Engineer: What surface does this binder cover?

Analyst: A patch of a bromodomain-containing protein from Bilateria, made of loops and neighbouring helices, with aromatic side chains and prolines among a few charged residues. The structures and binding outcomes here are all predictions, with no measured affinity behind them.

Engineer: The target sequence is MLNLLGEMECHEHAWPFLVPVNTKQFPQYRKVIKSPMDLSTIKRKLQDSSYKCKEEFAQDVRLIFSNCEEFNEDYSPVGRAGHTMRQFFELKWNQTEQ

The starting design, a 68-residue minibinder and our first parent, is SIPLMLLEFWRAYKSGRMSLDEAEEFYEEAMEELRRELDEESDEYKYYAELFYEIYQSVLALRARASQ

Here is the predicted structure of the unmutated complex.
């Protein structure tokens, strides 16, 4: 899990998802997005042993991408990055489950 | 870092509060850093350069519309 997270963080398209959305800069974000998630938060949760199983980790990763689709237009720079990163994650995740 | 600079620029643009002067200064600084860190013929350089330019142009368009 930590190795896959590192690969995601180093991906050139990961830039929108590296740190939490700043709700002071975007006050409406929490009204639209009920459960914010980002790669730095997932890393902290891994380091704190917050996940009971690998499926909880995958659930948080997928939450990043569903939040992205909800808040961003598909053709926007962030929307495109979200689709790319989801495809990258799911390919790597399927390989890991093998 | 280039990815965090890109995110900062995007968020400043999306907040609607970035001035033209701030956008120009940020764009120049970001492109200087990009040239320092990456080979300009690399795919990574081209990806980031295109996005920095796209965001800068988006601020110009936003401010042109706001001045009407």
């Amino acid at each position: 899990m930590l190795n896959l997270l590192g690969e995601m963080e180093c991906h050139e398209h990961a830039w929108p998802f590296l740190v939490p959305v700043n709700t002071k800069q975007f006050p409406q974000y929490r009204k639209v997005i009920k459960s914010p998630m980002d790669l730095s938060t997932i890393k902290r949760k891994l380091q704190d042993s917050s996940y009971k199983c690998k499926e909880e980790f995958a659930q948080d990763v997928r939450l990043i991408f569903s939040n992205c689709e909800e808040f961003n237009e598909d053709y926007s720079p962030v929307g495109r990055a979200g689709h790319t990163m989801r495809q990258f994650f799911e390919l790597k995740w399927n390989q890991t489950e093998q | 870092s280039i990815p965090l600079m890109l995110l900062e620029f995007w968020r400043a643009y999306k907040s609607g509060r970035m001035s033209l002067d701030e956008a120009e200064e940020f764009y120049e600084e970001a492109m200087e850093e990009l040239r320092r860190e990456l080979d300009e013929e690399s795919d990574e350089y081209k990806y980031y350069a295109e996005l920095f330019y796209e965001i800068y142009q988006s601020v110009l368009a936003l401010r042109a519309r706001a001045s009407q």

How do they meet?

Analyst: Through the binder's first and third helices, both of which lie against target W15. The first also reaches target Q25 and F26, and the third reaches target E12 and R80. Every edit is to the binder, and each trial is compared with the parent, the best design so far.

Engineer: The first trial is K14H/E54D. K14, in the first helix, rests on target F26, and E54, in the third, forms a salt bridge with target R80. How would you describe the impact on binding?

Analyst: Strongly negative, by prediction. No reliable bound arrangement emerges. Both replacements are shorter and may fall short of their partners, though their effects can't be separated.

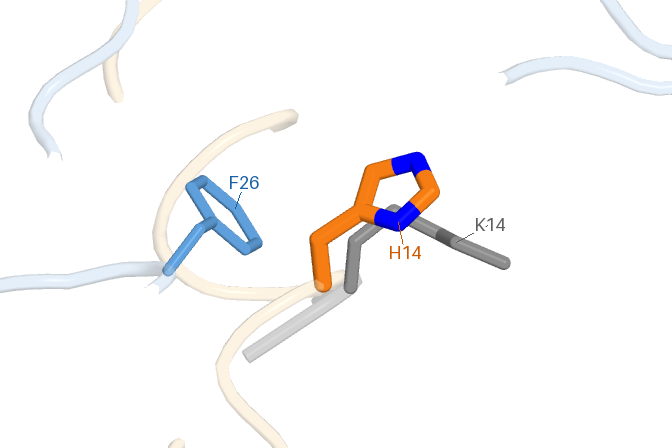
K14H near target F26, overlaid on the parent's pose, with the old side chain gray, the new one orange and target residues blue. Here and below, any dashes link polar atoms that lie close in one sampled model; the text follows the consensus of the predictions, so the two can differ.

Engineer: In R11Y/L51E, R11 hydrogen-bonds to target Q25 and the P20 backbone and touches F26. L51, in the third helix, sits against target W15 and P77. Does this damage the interface?

Analyst: Yes, predicted binding suffers. Y11 meets target V21 and F26, and E51 pairs with R80, but the packing at 51 and the hydrogen bonds at 11 disappear. A salt bridge may be poor compensation for putting charge beside nonpolar rings.

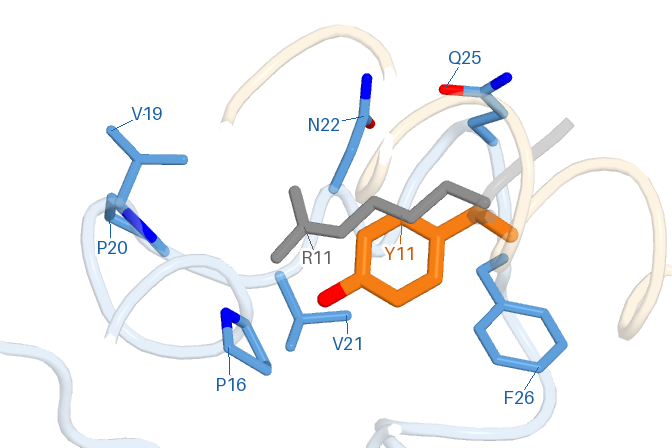
R11Y with target P20, V21, Q25 and F26.

Engineer: P3A/K14W replaces the proline on target W15 and the lysine on target F26. Does it do anything to binding?

Analyst: Yes, it is predicted to weaken it. Both new residues keep the same partners, so the contacts don't explain the decline.

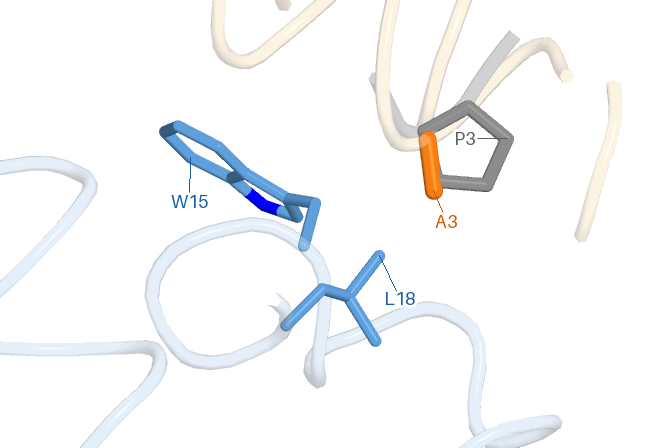
P3A with target W15 and L18.

Engineer: P3V/L51I changes two residues that lean on target W15. In which direction does it push binding?

Analyst: Sharply downward in the prediction, with no dependable pose. Both replacements branch close to the backbone, which may fit poorly against the tryptophan even though they are hydrophobic.

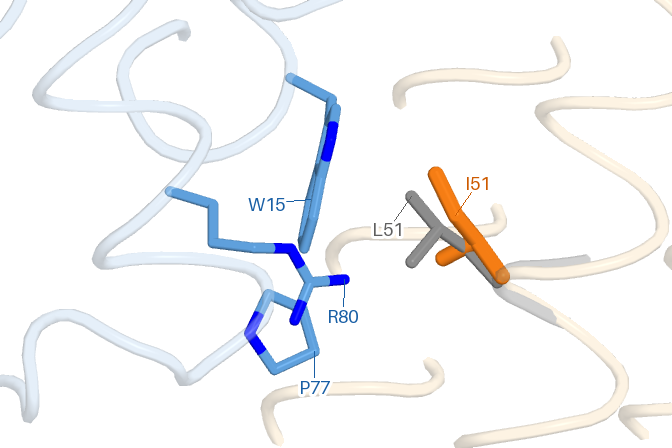
L51I overlaid on the parent's pose, with target W15, P77 and R80.

Engineer: P3 and L6 both touch target W15 from the first helix. Does P3M/L6W cost us anything?

Analyst: Yes, a great deal of predicted binding, and the binder's placement becomes uncertain. Two larger side chains may crowd that ring.

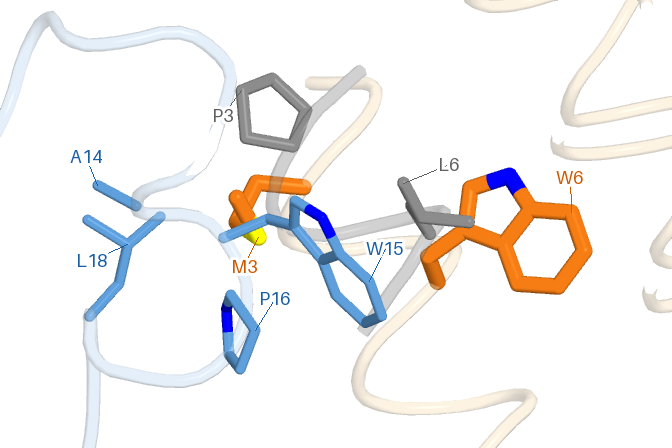
P3M/L6W overlaid on the parent's pose, with target W15, P16 and L18.

Engineer: L6Y/R11P replaces the leucine on target W15 and the arginine bonded to target P20 and Q25. How is the favourability of binding affected?

Analyst: The computed favourability plunges, leaving no trustworthy complex. Proline lacks a backbone NH and probably disrupts the helix, and tyrosine adds bulk at 6.

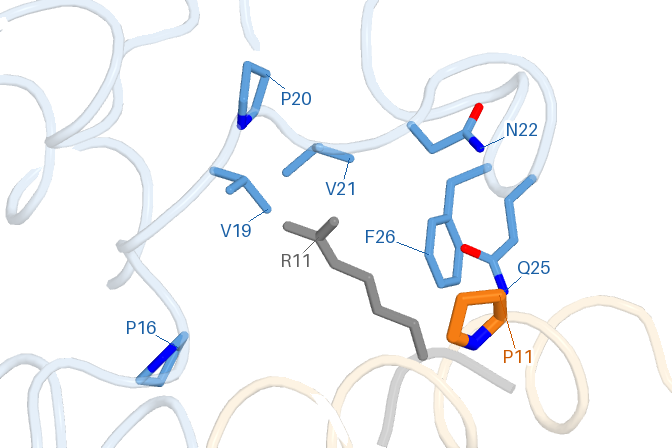
R11P overlaid on the parent's pose, with target P20, Q25 and F26.

Engineer: Take P3Y/Y48R. P3 touches target W15, while Y48, in the third helix, lies against target E12 and hydrogen-bonds to its backbone. What is the impact?

Analyst: Very negative, most likely, as no convincing pose is predicted. Arginine might seem to suit a glutamate neighbour, but losing the ring at 48 or enlarging position 3 could outweigh that.

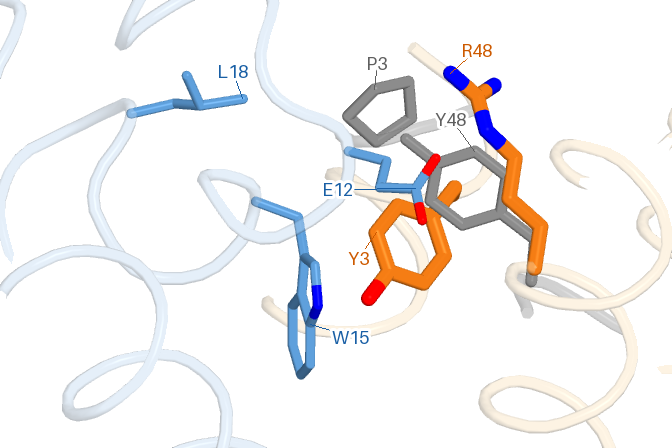
P3Y/Y48R overlaid on the parent's pose, with target E12, W15 and L18.

Engineer: R11M/E54W replaces the arginine bonded to target P20 and Q25 and the glutamate paired with target R80. Does it harm the interface?

Analyst: Yes, binding is expected to suffer. M11 keeps only target F26, and W54 settles on P77. That packing apparently doesn't repay the lost hydrogen bonds and salt bridge.

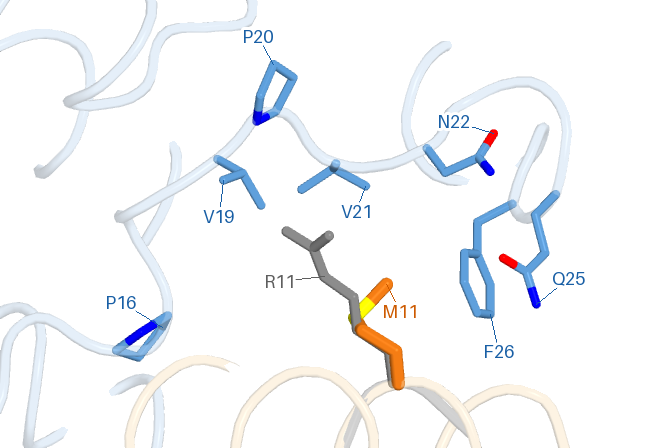
R11M with target P20, Q25 and F26.

Engineer: In L7R/E44V, L7 lies on target W15 and P16, and E44, in the third helix, sits near the like charge of target E12. Does binding change?

Analyst: Yes, it weakens greatly in the model, with no settled pose. Removing a repulsion should help in principle, so I suspect the long, charged arginine on a nonpolar patch, but neither edit appears alone.

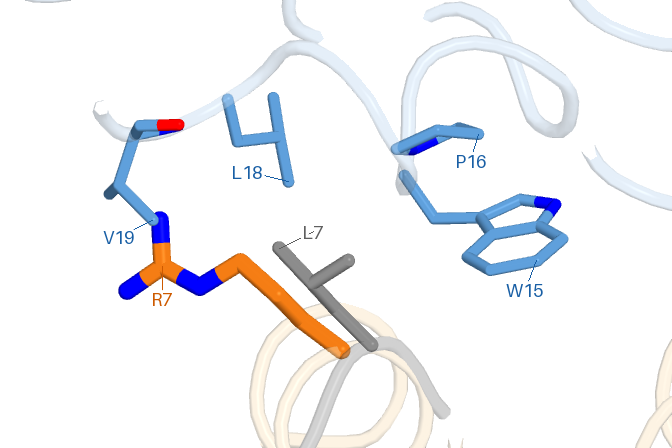
L7R overlaid on the parent's pose, with target W15, P16, L18 and V19.

Engineer: K14R/Y48F alters the lysine on target F26 and the tyrosine bonded to the target E12 backbone. Which way does binding go?

Analyst: Predicted binding stays about level, so the parent stands. R14 still touches target F26, and F48 lies against E12 without the hydrogen bond, suggesting the hydroxyl is dispensable.

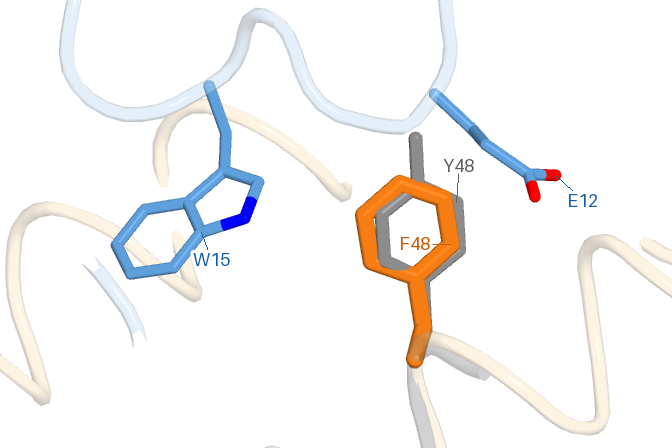
Y48F with target E12 and W15.

Engineer: R11Y/A12S replaces the arginine bonded to target P20 and Q25, plus a neighbouring alanine that grazes Q25. Is there a cost?

Analyst: No, it gains predicted binding and becomes the parent. Y11 nestles among target V21, F26, Y29 and F71, while S12 only brushes F26. Binder W10 gains a hydrogen bond to target N72, and both it and L7 leave W15. The aromatic cluster plausibly drives the gain. R11Y fared worse alongside L51E, where it didn't reach Y29 or F71, so its companion edit matters.

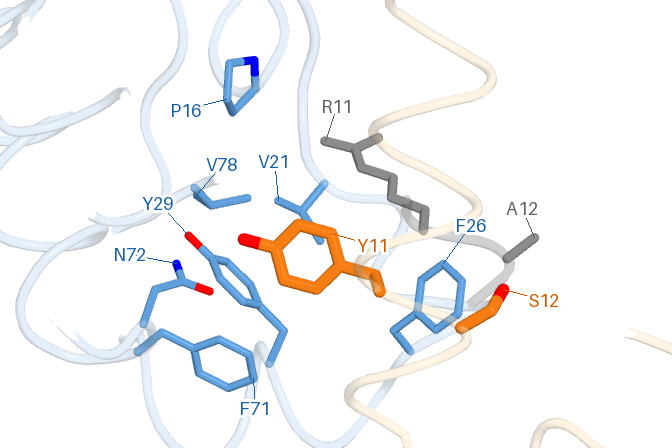
R11Y/A12S with target V21, F26, Y29 and F71.

Engineer: In E8Q/S58L, E8 skims target Q25 and F26 from the first helix, and S58, in the third, has no lasting target contact. What happens to favourability?

Analyst: It goes up in the prediction, and both edits carry forward. Q8 hydrogen-bonds to target Q25 and packs against F26, where a neutral amide may sit more comfortably than a charge. L58 stays off the interface, though it could help by stabilising the helix.

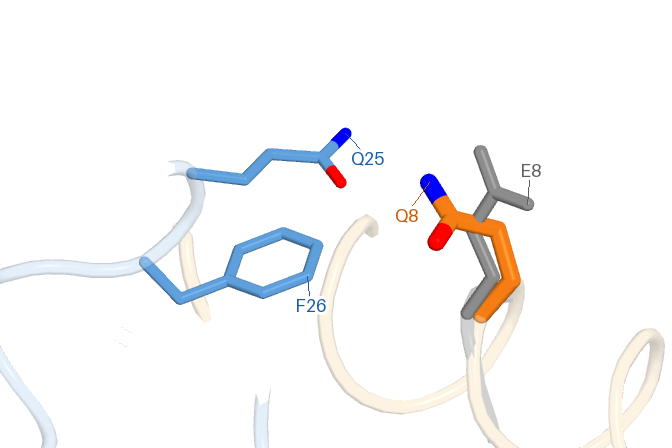
E8Q with target Q25 and F26.

Engineer: Y11G/S12F changes the tyrosine in the target's aromatic cluster and the serine brushing target F26. How would you describe the impact?

Analyst: Heavily negative, as modelled. Both new residues make only glancing contact, and the hydrogen bonds from binder Q8 and W10 vanish. Glycine probably leaves the cluster unfilled and loosens the helix, and a ring one position along doesn't substitute.

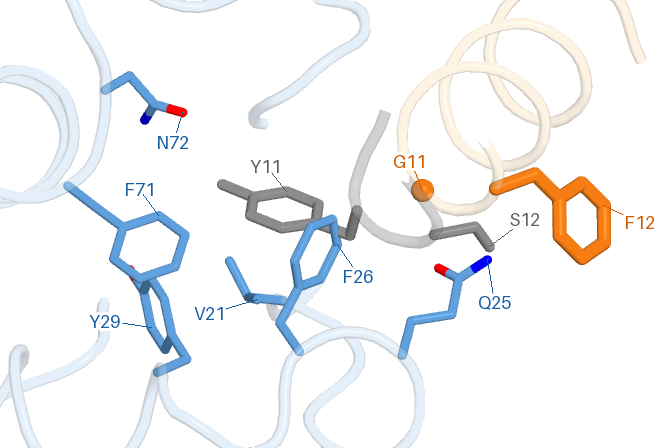
Y11G/S12F with target V21, Q25, F26, Y29 and F71.

Engineer: Y11W/Y47E changes that same tyrosine and Y47, in the third helix, which lies on target E12, H13 and W15 and hydrogen-bonds to W15. Does it damage the interface?

Analyst: Yes, predicted binding suffers badly. W11 misses target Y29, and the Q8 and W10 hydrogen bonds go again. E47 gives up target H13 and W15 and puts a negative charge beside E12. Either poor fit or repulsion could be responsible.

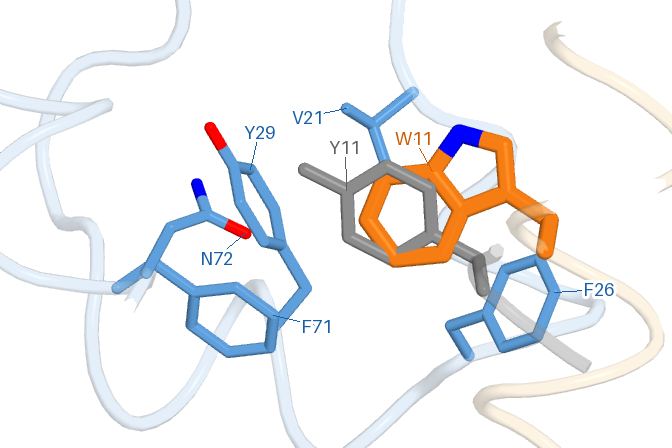
Y11W with target V21, F26, Y29 and F71.

Engineer: In this parent, L7 touches target P16 and S12 brushes target F26. Does L7V/S12N do anything?

Analyst: Not really, it is predicted to be about neutral and isn't kept. V7 touches target W15 and P16, and N12 packs on F26, while binder L4 loses V19. Position 7 seems to tolerate a small branched residue.

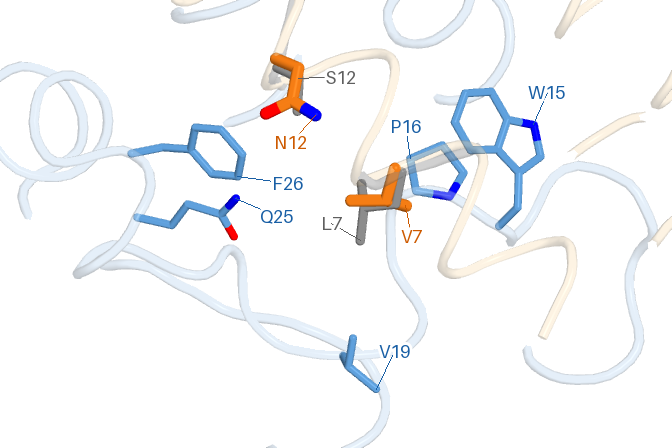
L7V/S12N with target W15, P16 and F26.

Engineer: L4F/L7D replaces first-helix leucines on target V19 and P16, respectively. In which direction does binding move?

Analyst: Far downward by prediction, with no credible bound arrangement. As with L7R, a charge lands on a nonpolar patch, although the larger ring at 4 may contribute.

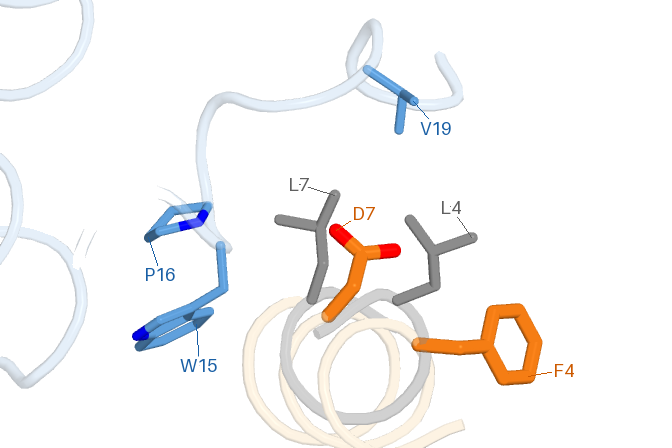
L4F/L7D with target W15, P16 and V19.

Engineer: L6Y/Q8F changes the leucine on target W15 and the glutamine bonded to target Q25. Does it cost us anything?

Analyst: Yes, the expected loss is large, and no pose can be trusted. Phenylalanine can't make glutamine's hydrogen bond. Every aromatic tried at 6 also coincides with a lost pose, hinting at limited room.

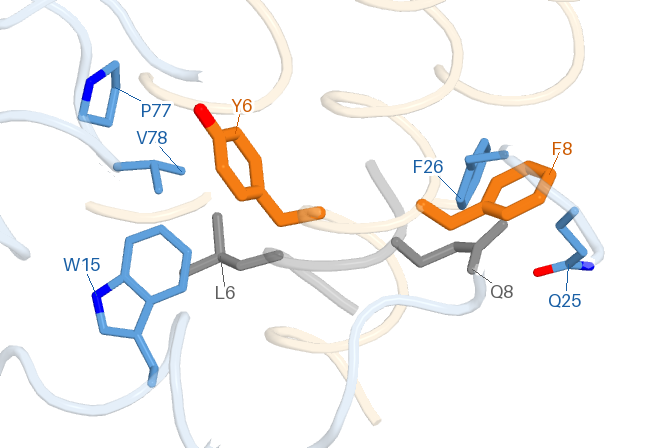
L6Y/Q8F with target W15, Q25 and F26.

Engineer: In L7T/K14R, L7 touches target P16 and K14 now rests on target F71. How is favourability affected?

Analyst: The computed favourability rises, and this becomes the parent. T7 packs on target W15 and hydrogen-bonds to its backbone. R14 keeps target F71 and adds hydrogen bonds to its backbone and to N72. Threonine offers valine's shape with a hydroxyl. K14R brought no gain alongside Y48F, when it faced F26, so any benefit probably depends on its new surroundings.

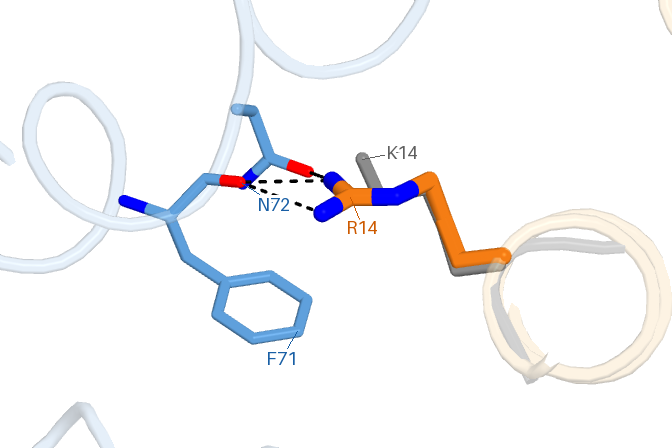
K14R with target F71 and N72.

Engineer: Which design is best overall?

Analyst: That one, carrying L7T/E8Q/R11Y/A12S/K14R/S58L. Its predicted binding is far better than the starting design's, and its modelled interface is confident. Its sequence is SIPLMLTQFWYSYRSGRMSLDEAEEFYEEAMEELRRELDEESDEYKYYAELFYEIYQLVLALRARASQ

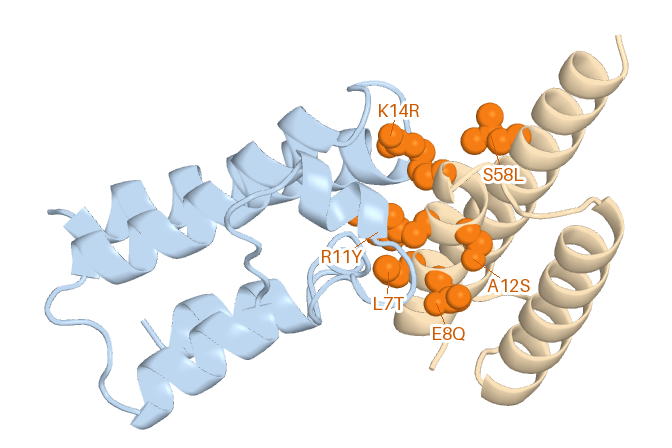
The final complex, with the target pale blue, the binder pale orange and side chains that differ from the start as orange spheres.

Engineer: What does this target want from a binder?

Analyst: The predictions favor surrounding target W15 with binder P3, L6, Y47, L51 and an aromatic at 48, plus a small, uncharged residue at 7, with threonine reaching the backbone. They favor tyrosine at 11 among target V21, F26, Y29 and F71, and W10 against S76, P77 and V78. The supporting polar links run from binder Q8 to target Q25, W10 and R14 to N72, and E54 to R80.

They disfavor bulk at 3 and 6, charge at 7 or 51, an acid at 47, and glycine or proline at 11. Since the edits come in pairs, each preference remains an inference.